Scientist: The target is an endonuclease from Thermococcaceae: MKVKTLTRELVTLATDLGLEAVPEYRTGDGTRIDVAVLKDGEKLLAIELENSYKWIRQRIVYNIVKASRAGFPELWIVYPFQAPSLGWIEEYAEELDVSISILKPEELKRALACF
The starting nanobody, numbered sequentially, is: QVQLQESGGGLVQAGGSLTLSCAVSGLDFSKHNMGWFRQAPGKEREFVAAIRRNGRNTYYTDSVKGRFTISRDNAKNTVFLQMNSLKPEDTAVYYCAADRRSSYYGILPFGELDYWGQGTQVTVSS

Folding the sequences together gives this model.
């Protein structure tokens, strides 16, 4: 997965859709979201580009907490490998009021177009 | 046994409005994401709108954005599609659908949809 290329394509597509995509979005607690999507200042979607299979379940849990604390109601994990079973992690995201999806990189642009 | 029952279809003039309803039984409605699809004669079934189980996150195909609104009432096990500013090209059979709950591949509404209603006809006259 080519993270810089995909990020540029996201920013372009978001602009065409009337959305604001902010790469490397800094949260109020000092963490960073790979791409935040906003509209008129409203936080809509956090996107995390996960290019490694190492510790993927732990990284997903961390990303759920990060999105929740930053006030994002939806989290997309863009992941080029076979997605792990989420099990309790999905229920945990619901408890934190975060809707999570795992996407392949090739699904991302089509997904954003329907947002 | 799972049942999805659409209602509210009919004939309406262009510029008019309709509200579709889909009553769901035989599954734990609050655990499923819901969607609406449509199929015009001679065309493939296409995605119209979807709503996550939390009732907040919604998705629309481009041609209906700003005109259609999906909503759900988990207490009544019902999903709705409010259709405003209807156009003749909205003429189709509208289907209610529910996902399989194994939704971590792809995004809604493009996940696996195992449960479908029988459809309700919407006809928009010029």
């Amino acid at each position: 997965m080519k993270v810089k290329t995909l990020t540029r394509e996201l920013v372009t597509l978001a602009t065409d859709l009337g959305l604001e995509a902010v790469p490397e979005y800094r949260t109020g607690d000092g963490t960073r979201i790979d791409v935040a999507v906003l509209k008129d200042g409203e936080k809509l979607l956090a996107i995390e580009l996960e290019n490694s299979y190492k510790w993927i379940r732990q990284r997903i849990v961390y990303n759920i907490v990060k999105a929740s604390r930053a006030g994002f109601p939806e989290l997309w994990i863009v992941y080029p490998f076979q997605a792990p079973s989420l099990g309790w992690i999905e229920e945990y995201a619901e408890e934190l009021d975060v809707s999570i999806s795992i996407l392949k990189p090739e699904e991302l642009k089509r997904a954003l177009a329907c947002f | 046994q799972v049942q999805l029952q659409e209602s509210g279809g009919g004939l309406v003039q262009a510029g008019g409005s309709l509200t579709l309803s889909c009553a769901v039984s035989g599954l734990d409605f609050s655990k499923h994401n819901m969607g609406w699809f449509r199929q015009a004669p001679g065309k493939e079934r296409e995605f119209v709108a979807a709503i996550r189980r939390n009732g907040r996150n919604t998705y629309y195909t481009d041609s209906v954005k700003g005109r259609f609104t999906i909503s759900r009432d988990n207490a009544k096990n019902t999903v709705f599609l409010q259709m405003n500013s209807l156009k003749p090209e909205d003429t189709a059979v509208y289907y209610c659908a529910a996902d399989r709950r194994s939704s971590y591949y792809g995004i809604l509404p493009f996940g696996e949809l195992d449960y479908w209603g029988q459809g309700t006809q919407v006809t928009v006259s010029s």
Structures and binding changes alike come from computer predictions for each variant, not from measurements.

Does R53K with R101F disrupt the binder's association with the target?

Colleague: No, predicted association is essentially unaffected. In CDR2, K53 keeps arginine's packing against target E94 and adds salt bridges to target E90 and E94. In CDR3, F101 loses arginine's glancing contact with target E91. The extra charge pairing brings no net benefit, so the starting sequence remains the working design.

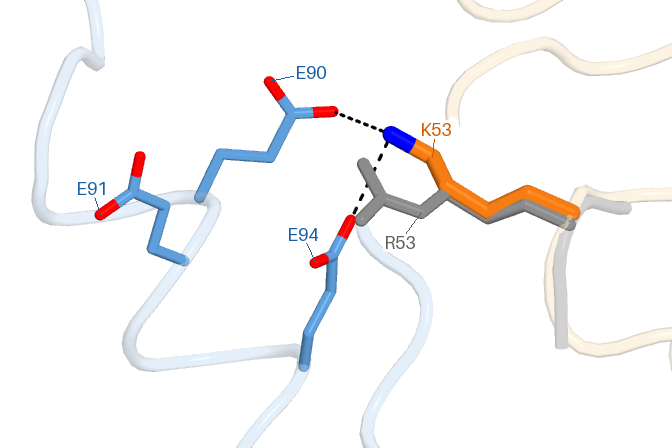
R53K near target E90, E91 and E94, with the old side chain gray, the new one orange and target residues blue. Only one of the repeated predictions is pictured each time, with dashes for its possible hydrogen bonds; the text counts only contacts that most of the models share.

Scientist: Is complex formation favoured or disfavoured by Y104R with I107V?

Colleague: Neither, in the prediction. In CDR3, Y104 packs against target A83 and L86 and shares a backbone hydrogen bond with I102, whereas R104 packs and hydrogen-bonds at target A83 and P84. The smaller V107 rests on target S101 instead of L103. These exchanges apparently balance, and neither substitution is kept.

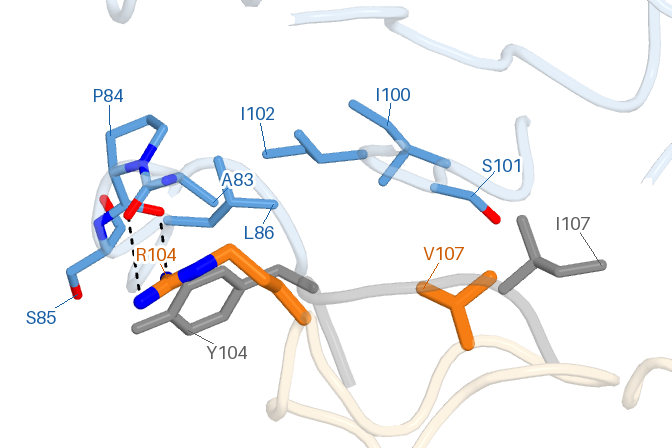
Y104R and I107V beside target A83–L86 and I100–I102.

Scientist: Evaluate the effect of R53L with N57Q on affinity for the target.

Colleague: Predicted affinity increases. L53 only grazes target E94, where arginine packed. Also in CDR2, N57 hydrogen-bonds to target E74 and S99, while the longer Q57 packs against E74 and F115. Framework K65 gains packing on target C114. A closer fit around the target's C-terminus may explain the gain, and this becomes the working design.

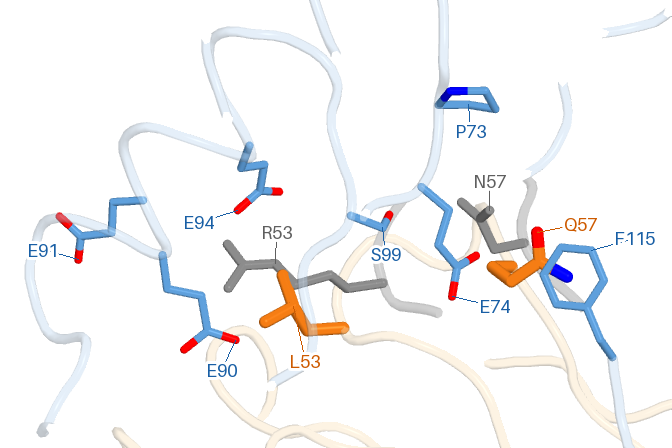
N57Q and R53L with target E74, E94, S99 and F115.

Scientist: Does Y59L with G106S disrupt association?

Colleague: Yes, severely: no reliable complex is predicted. Y59 in CDR2 hydrogen-bonds to target E74 and packs against C114 and F115, and leucine has neither its hydroxyl nor its ring. G106 in CDR3 skims target S101 and I102, where a side chain might not fit. Either substitution could be responsible, and both are dropped.

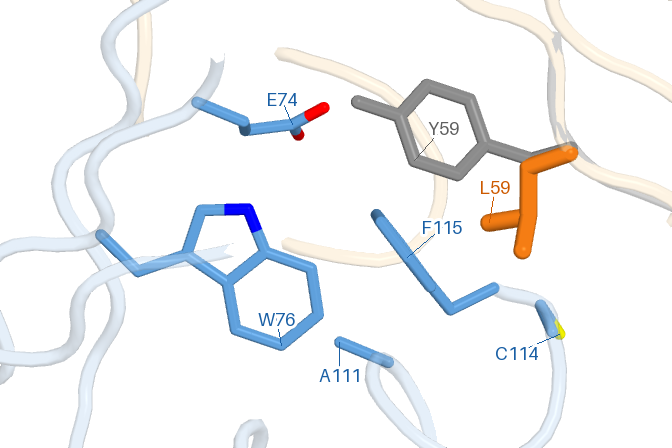
Y59L overlaid on the earlier pose, near target E74, C114 and F115.

Scientist: Is complex formation favoured or disfavoured by R56F with G106Q?

Colleague: Strongly disfavoured, with no convincing pose predicted. R56 in CDR2 only brushes target D97, though phenylalanine removes a positive charge near that acid. Glutamine may crowd the target strand beside binder position 106. The working design stands.

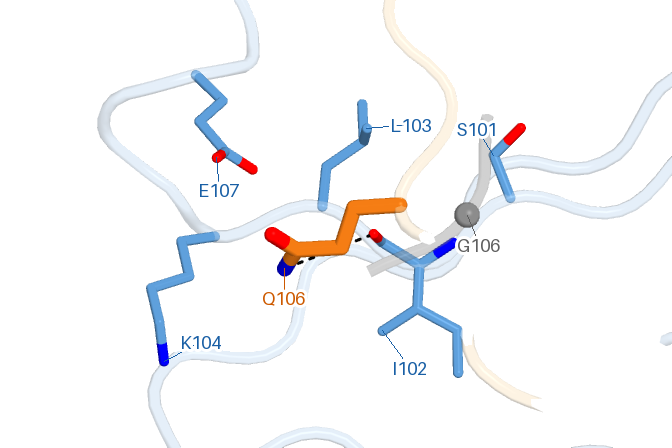
G106Q beside target S101–K104 and E107.

Scientist: Evaluate the effect of R52Y with Y59L on affinity.

Colleague: Predicted affinity falls sharply, and no dependable pose remains. R52 in CDR2 forms a salt bridge with target E74, packs on S99, and hydrogen-bonds to S101 and the I100 backbone. Tyrosine lacks the charge and multiple donors for that network, while leucine removes Y59's bond to the same glutamate. Neither is kept.

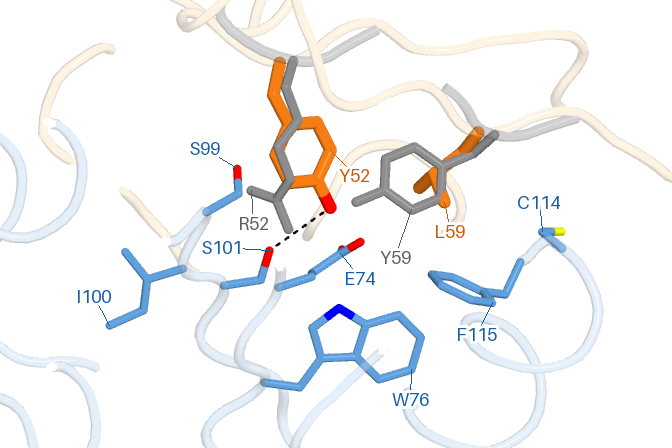
R52Y and Y59L with target E74, S99–S101, C114 and F115.

Scientist: Does Y105P with F110P disrupt association?

Colleague: Yes, predicted association weakens. In CDR3, Y105 packs against target K104, and F110 against the helix bearing target E107, R110 and A111. Neither proline holds a steady contact, the binder shifts, and its R52 loses the salt bridge to target E74. Prolines may also distort the loop, and both are discarded.

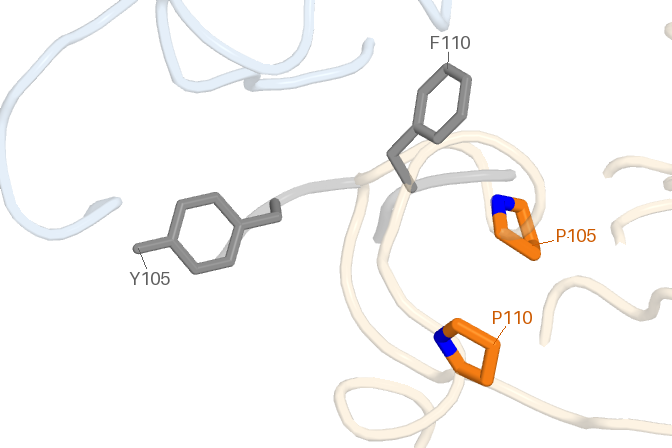
Y105P and F110P, with the earlier binder overlaid on the variant's pose.

Scientist: Is complex formation favoured or disfavoured by G106L with I107D?

Colleague: Heavily disfavoured: no credible binding mode is predicted. Both original residues lightly touch target S101. Leucine adds bulk where glycine may allow a close approach, and aspartate puts a charge in place of a hydrophobic side chain. The working design is unchanged.

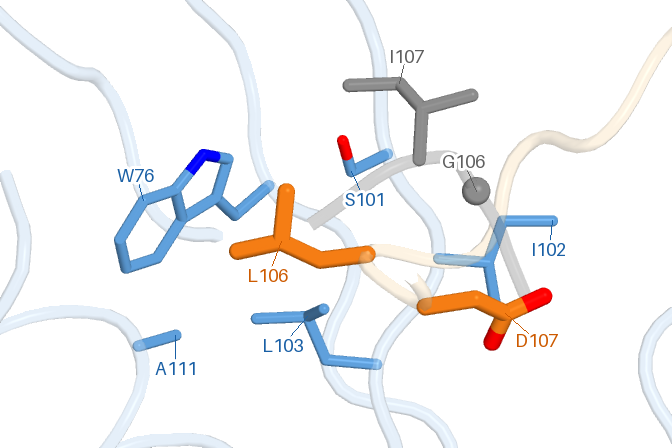
G106L and I107D overlaid on the earlier pose, near target W76 and S101–L103.

Scientist: Evaluate the effect of N54F with Y105K on affinity.

Colleague: Expected affinity drops steeply, with no settled pose. N54 in CDR2 just reaches target S99, a polar spot that may not suit a large ring. Lysine replaces the tyrosine lying against target K104, which could bring like charges together. Both are set aside.

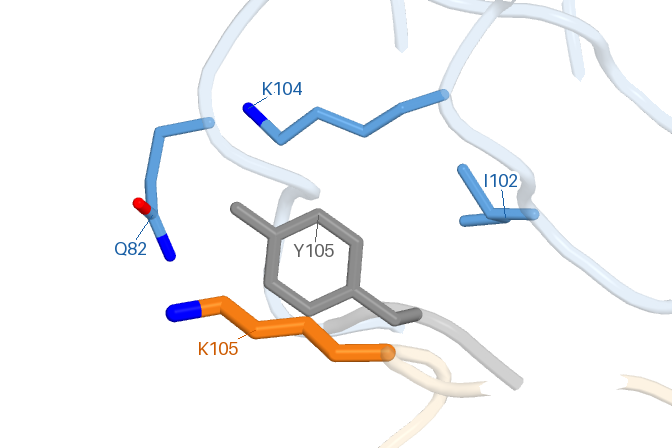
Y105K with target Q82, I102 and K104.

Scientist: Does N54T with Y59I disrupt association?

Colleague: Yes, badly, leaving no trustworthy predicted complex. Threonine keeps binder position 54 small and polar near target S99. Isoleucine, like leucine, cannot offer Y59's hydrogen bond to target E74 or its flat surface against C114 and F115. That seems the likelier cause, and neither substitution stays.

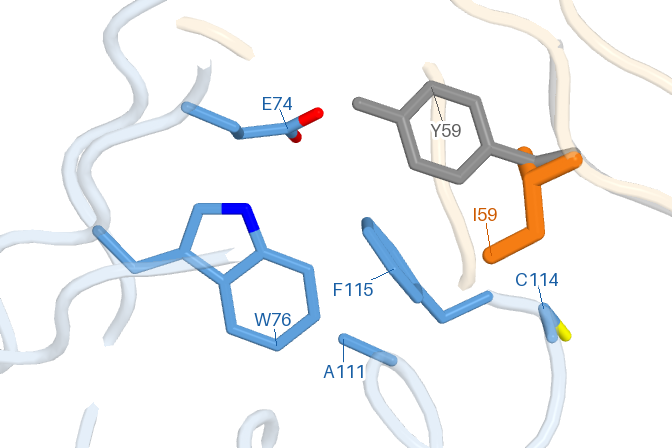
Y59I overlaid on the earlier pose, near target E74, C114 and F115.

Scientist: Is complex formation favoured or disfavoured by N33R with F110E?

Colleague: Greatly disfavoured; the prediction finds no reliable arrangement. N33 in CDR1 has no steady target contact, so arginine's effect is hard to read. Glutamate removes the ring lying on the target helix and could repel target E107, despite target R110 nearby. The working design holds.

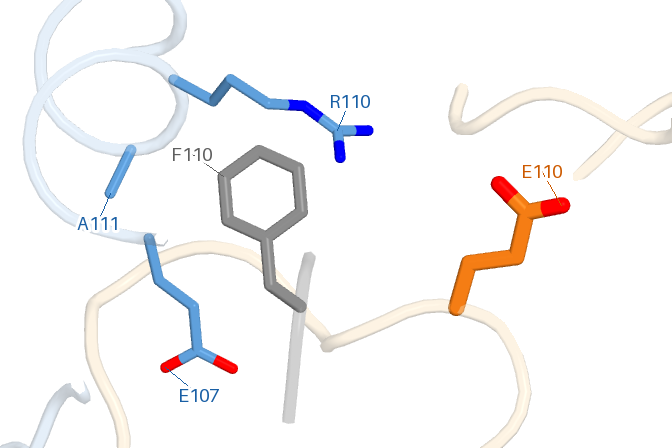
F110E overlaid on the earlier pose, near target E107, R110 and A111.

Scientist: Evaluate the effect of R52Q with F110L on affinity.

Colleague: Predicted affinity decreases greatly, again without a convincing pose. Glutamine can hydrogen-bond, but is shorter than arginine and cannot form a salt bridge with target E74. Leucine stays hydrophobic but offers the target helix less surface. Either loss could matter, and both substitutions are dropped.

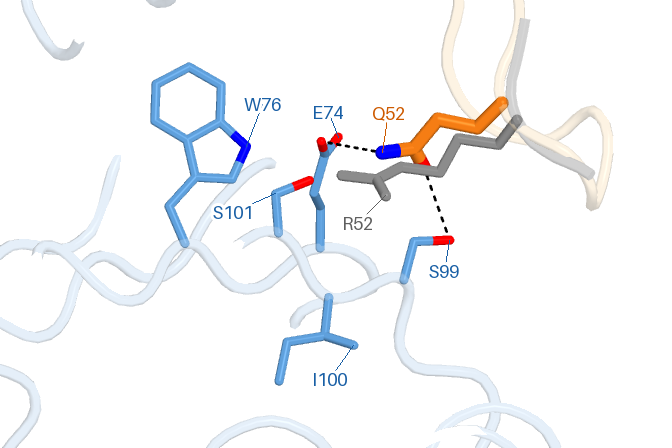
R52Q with target E74, W76 and S99–S101.

Scientist: Does S103H with Y105G disrupt association?

Colleague: No, association is predicted to improve. In CDR3, S103 grazes target L86, while H103 grazes target E90. G105 gives up tyrosine's packing on target K104 and lightly touches I102. Such faint contacts don't explain the gain, though glycine may let the loop settle more easily. Both join the working design.

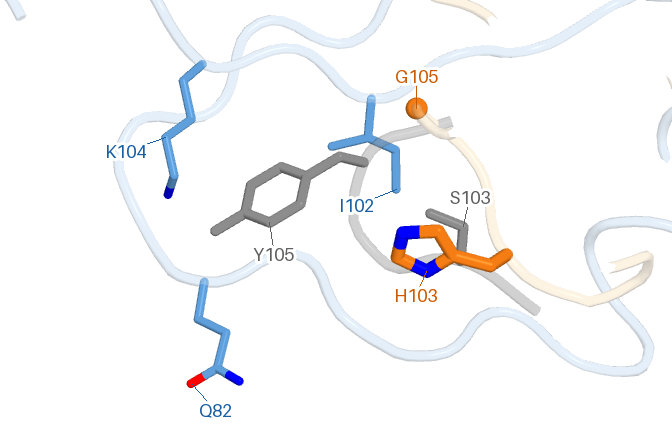
Y105G and S103H with target Q82, I102 and K104.

Scientist: Is complex formation favoured or disfavoured by R56K with Y59F?

Colleague: Strongly disfavoured, with no dependable complex predicted. R56 now forms a salt bridge with target D97, and lysine keeps the charge but changes its geometry. Phenylalanine keeps Y59's ring but lacks the hydroxyl that bonds to target E74. That hydroxyl may be important, although R56K could share the blame. Neither is kept.

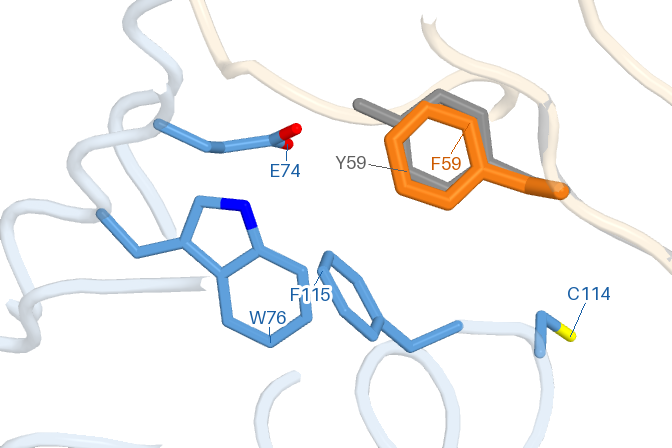
Y59F overlaid on the earlier pose, near target E74, W76, C114 and F115.

Scientist: Evaluate the effect of L53R with Y104L on affinity.

Colleague: Computed affinity increases. Where leucine grazed target E94, the restored R53 packs against it and forms a salt bridge with target E91, suiting this acidic helix. L104 only brushes target I102, whereas tyrosine packed on both it and L86. Binder Q57 trades packing on target F115 for a hydrogen bond to S99. The new polar contacts may outweigh the lost packing, and this becomes the working design.

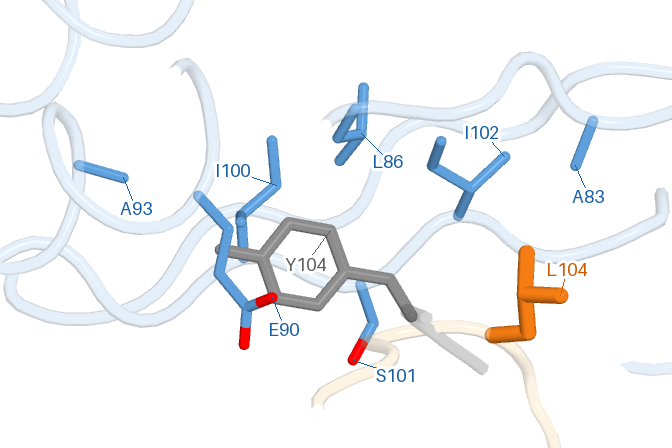
Y104L with target A83, L86, E90 and I100–I102.

Scientist: Does L104I with L108I disrupt association?

Colleague: Yes, predicted association is weaker. I104 packs on target S101 instead of brushing I102, but in CDR3 I108 loses leucine's packing against target L103. Binder R53 gains packing on target E90 and a salt bridge to E94, apparently too little to compensate. Both leucines stay.

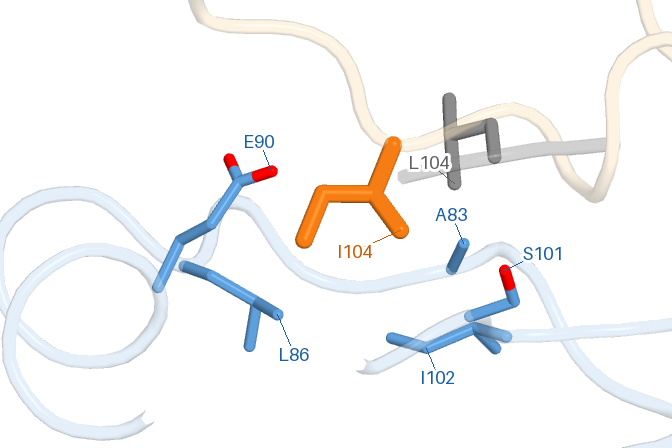
L104I with target L86, E90, S101 and I102.

Scientist: Is complex formation favoured or disfavoured by H103F with L108I?

Colleague: Strongly disfavoured in the prediction, and the binder shifts. F103 loses histidine's light contact with target E90. I108 leaves target L103 for E107, R110 and A111, while binder F110 loses its packing on A111. Binder R53 again gains a salt bridge to target E94. Both L108I variants lose the contact with target L103, suggesting that leucine's shape matters. Neither substitution is kept.

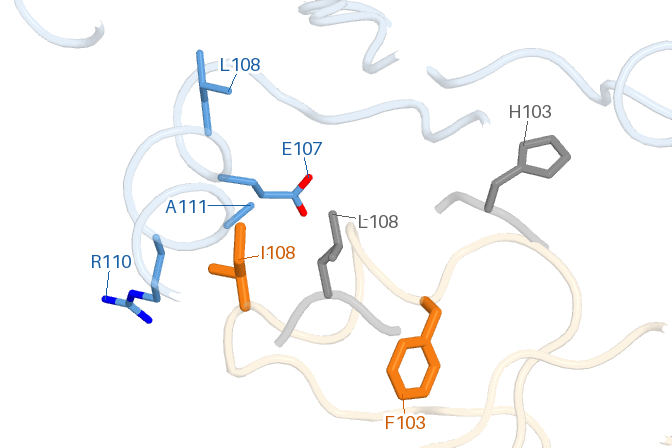
L108I and H103F near target E107, R110 and A111, with the earlier binder overlaid on the variant's pose.

Scientist: Which design comes out best overall?

Colleague: The working design carrying N57Q, S103H, Y104L and Y105G, with arginine back at position 53. It is predicted to bind far better than the start, though its modelled interface is only moderately certain. Its sequence is: QVQLQESGGGLVQAGGSLTLSCAVSGLDFSKHNMGWFRQAPGKEREFVAAIRRNGRQTYYTDSVKGRFTISRDNAKNTVFLQMNSLKPEDTAVYYCAADRRSHLGGILPFGELDYWGQGTQVTVSS

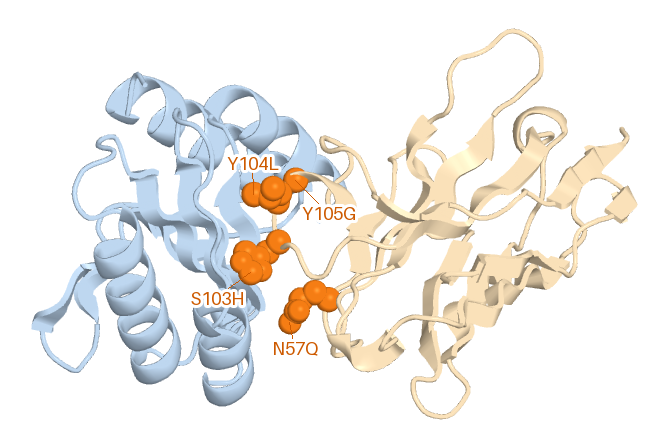
The final complex, with the target pale blue, the binder pale orange and side chains that differ from the start as orange spheres.

Scientist: What does this target want from a binder?

Colleague: The predictions favour a polar CDR2 network on the target's strands: arginine at 52 and tyrosine at 59 engaging target E74, with the amides of N54 and Q57 bonding to target S99. Binder K31 and R53 supply positive charge to target E91, although extra salt bridges to that helix do not guarantee a gain.

They also favour hydrophobic packing, with binder L108 on target L103, binder F110 on the E107–A111 helix, and binder F47, Y59 and P109 around target C114, where framework Y60 adds a backbone hydrogen bond. Binder position 104 accommodates varied side chains, and 105 can be glycine.

Since every substitution comes paired, individual blame remains an inference. Still, the predictions argue against replacing binder R52, Y59 or F110, adding a side chain at G106, or swapping L108 for isoleucine, and they suggest caution at N54 and R56.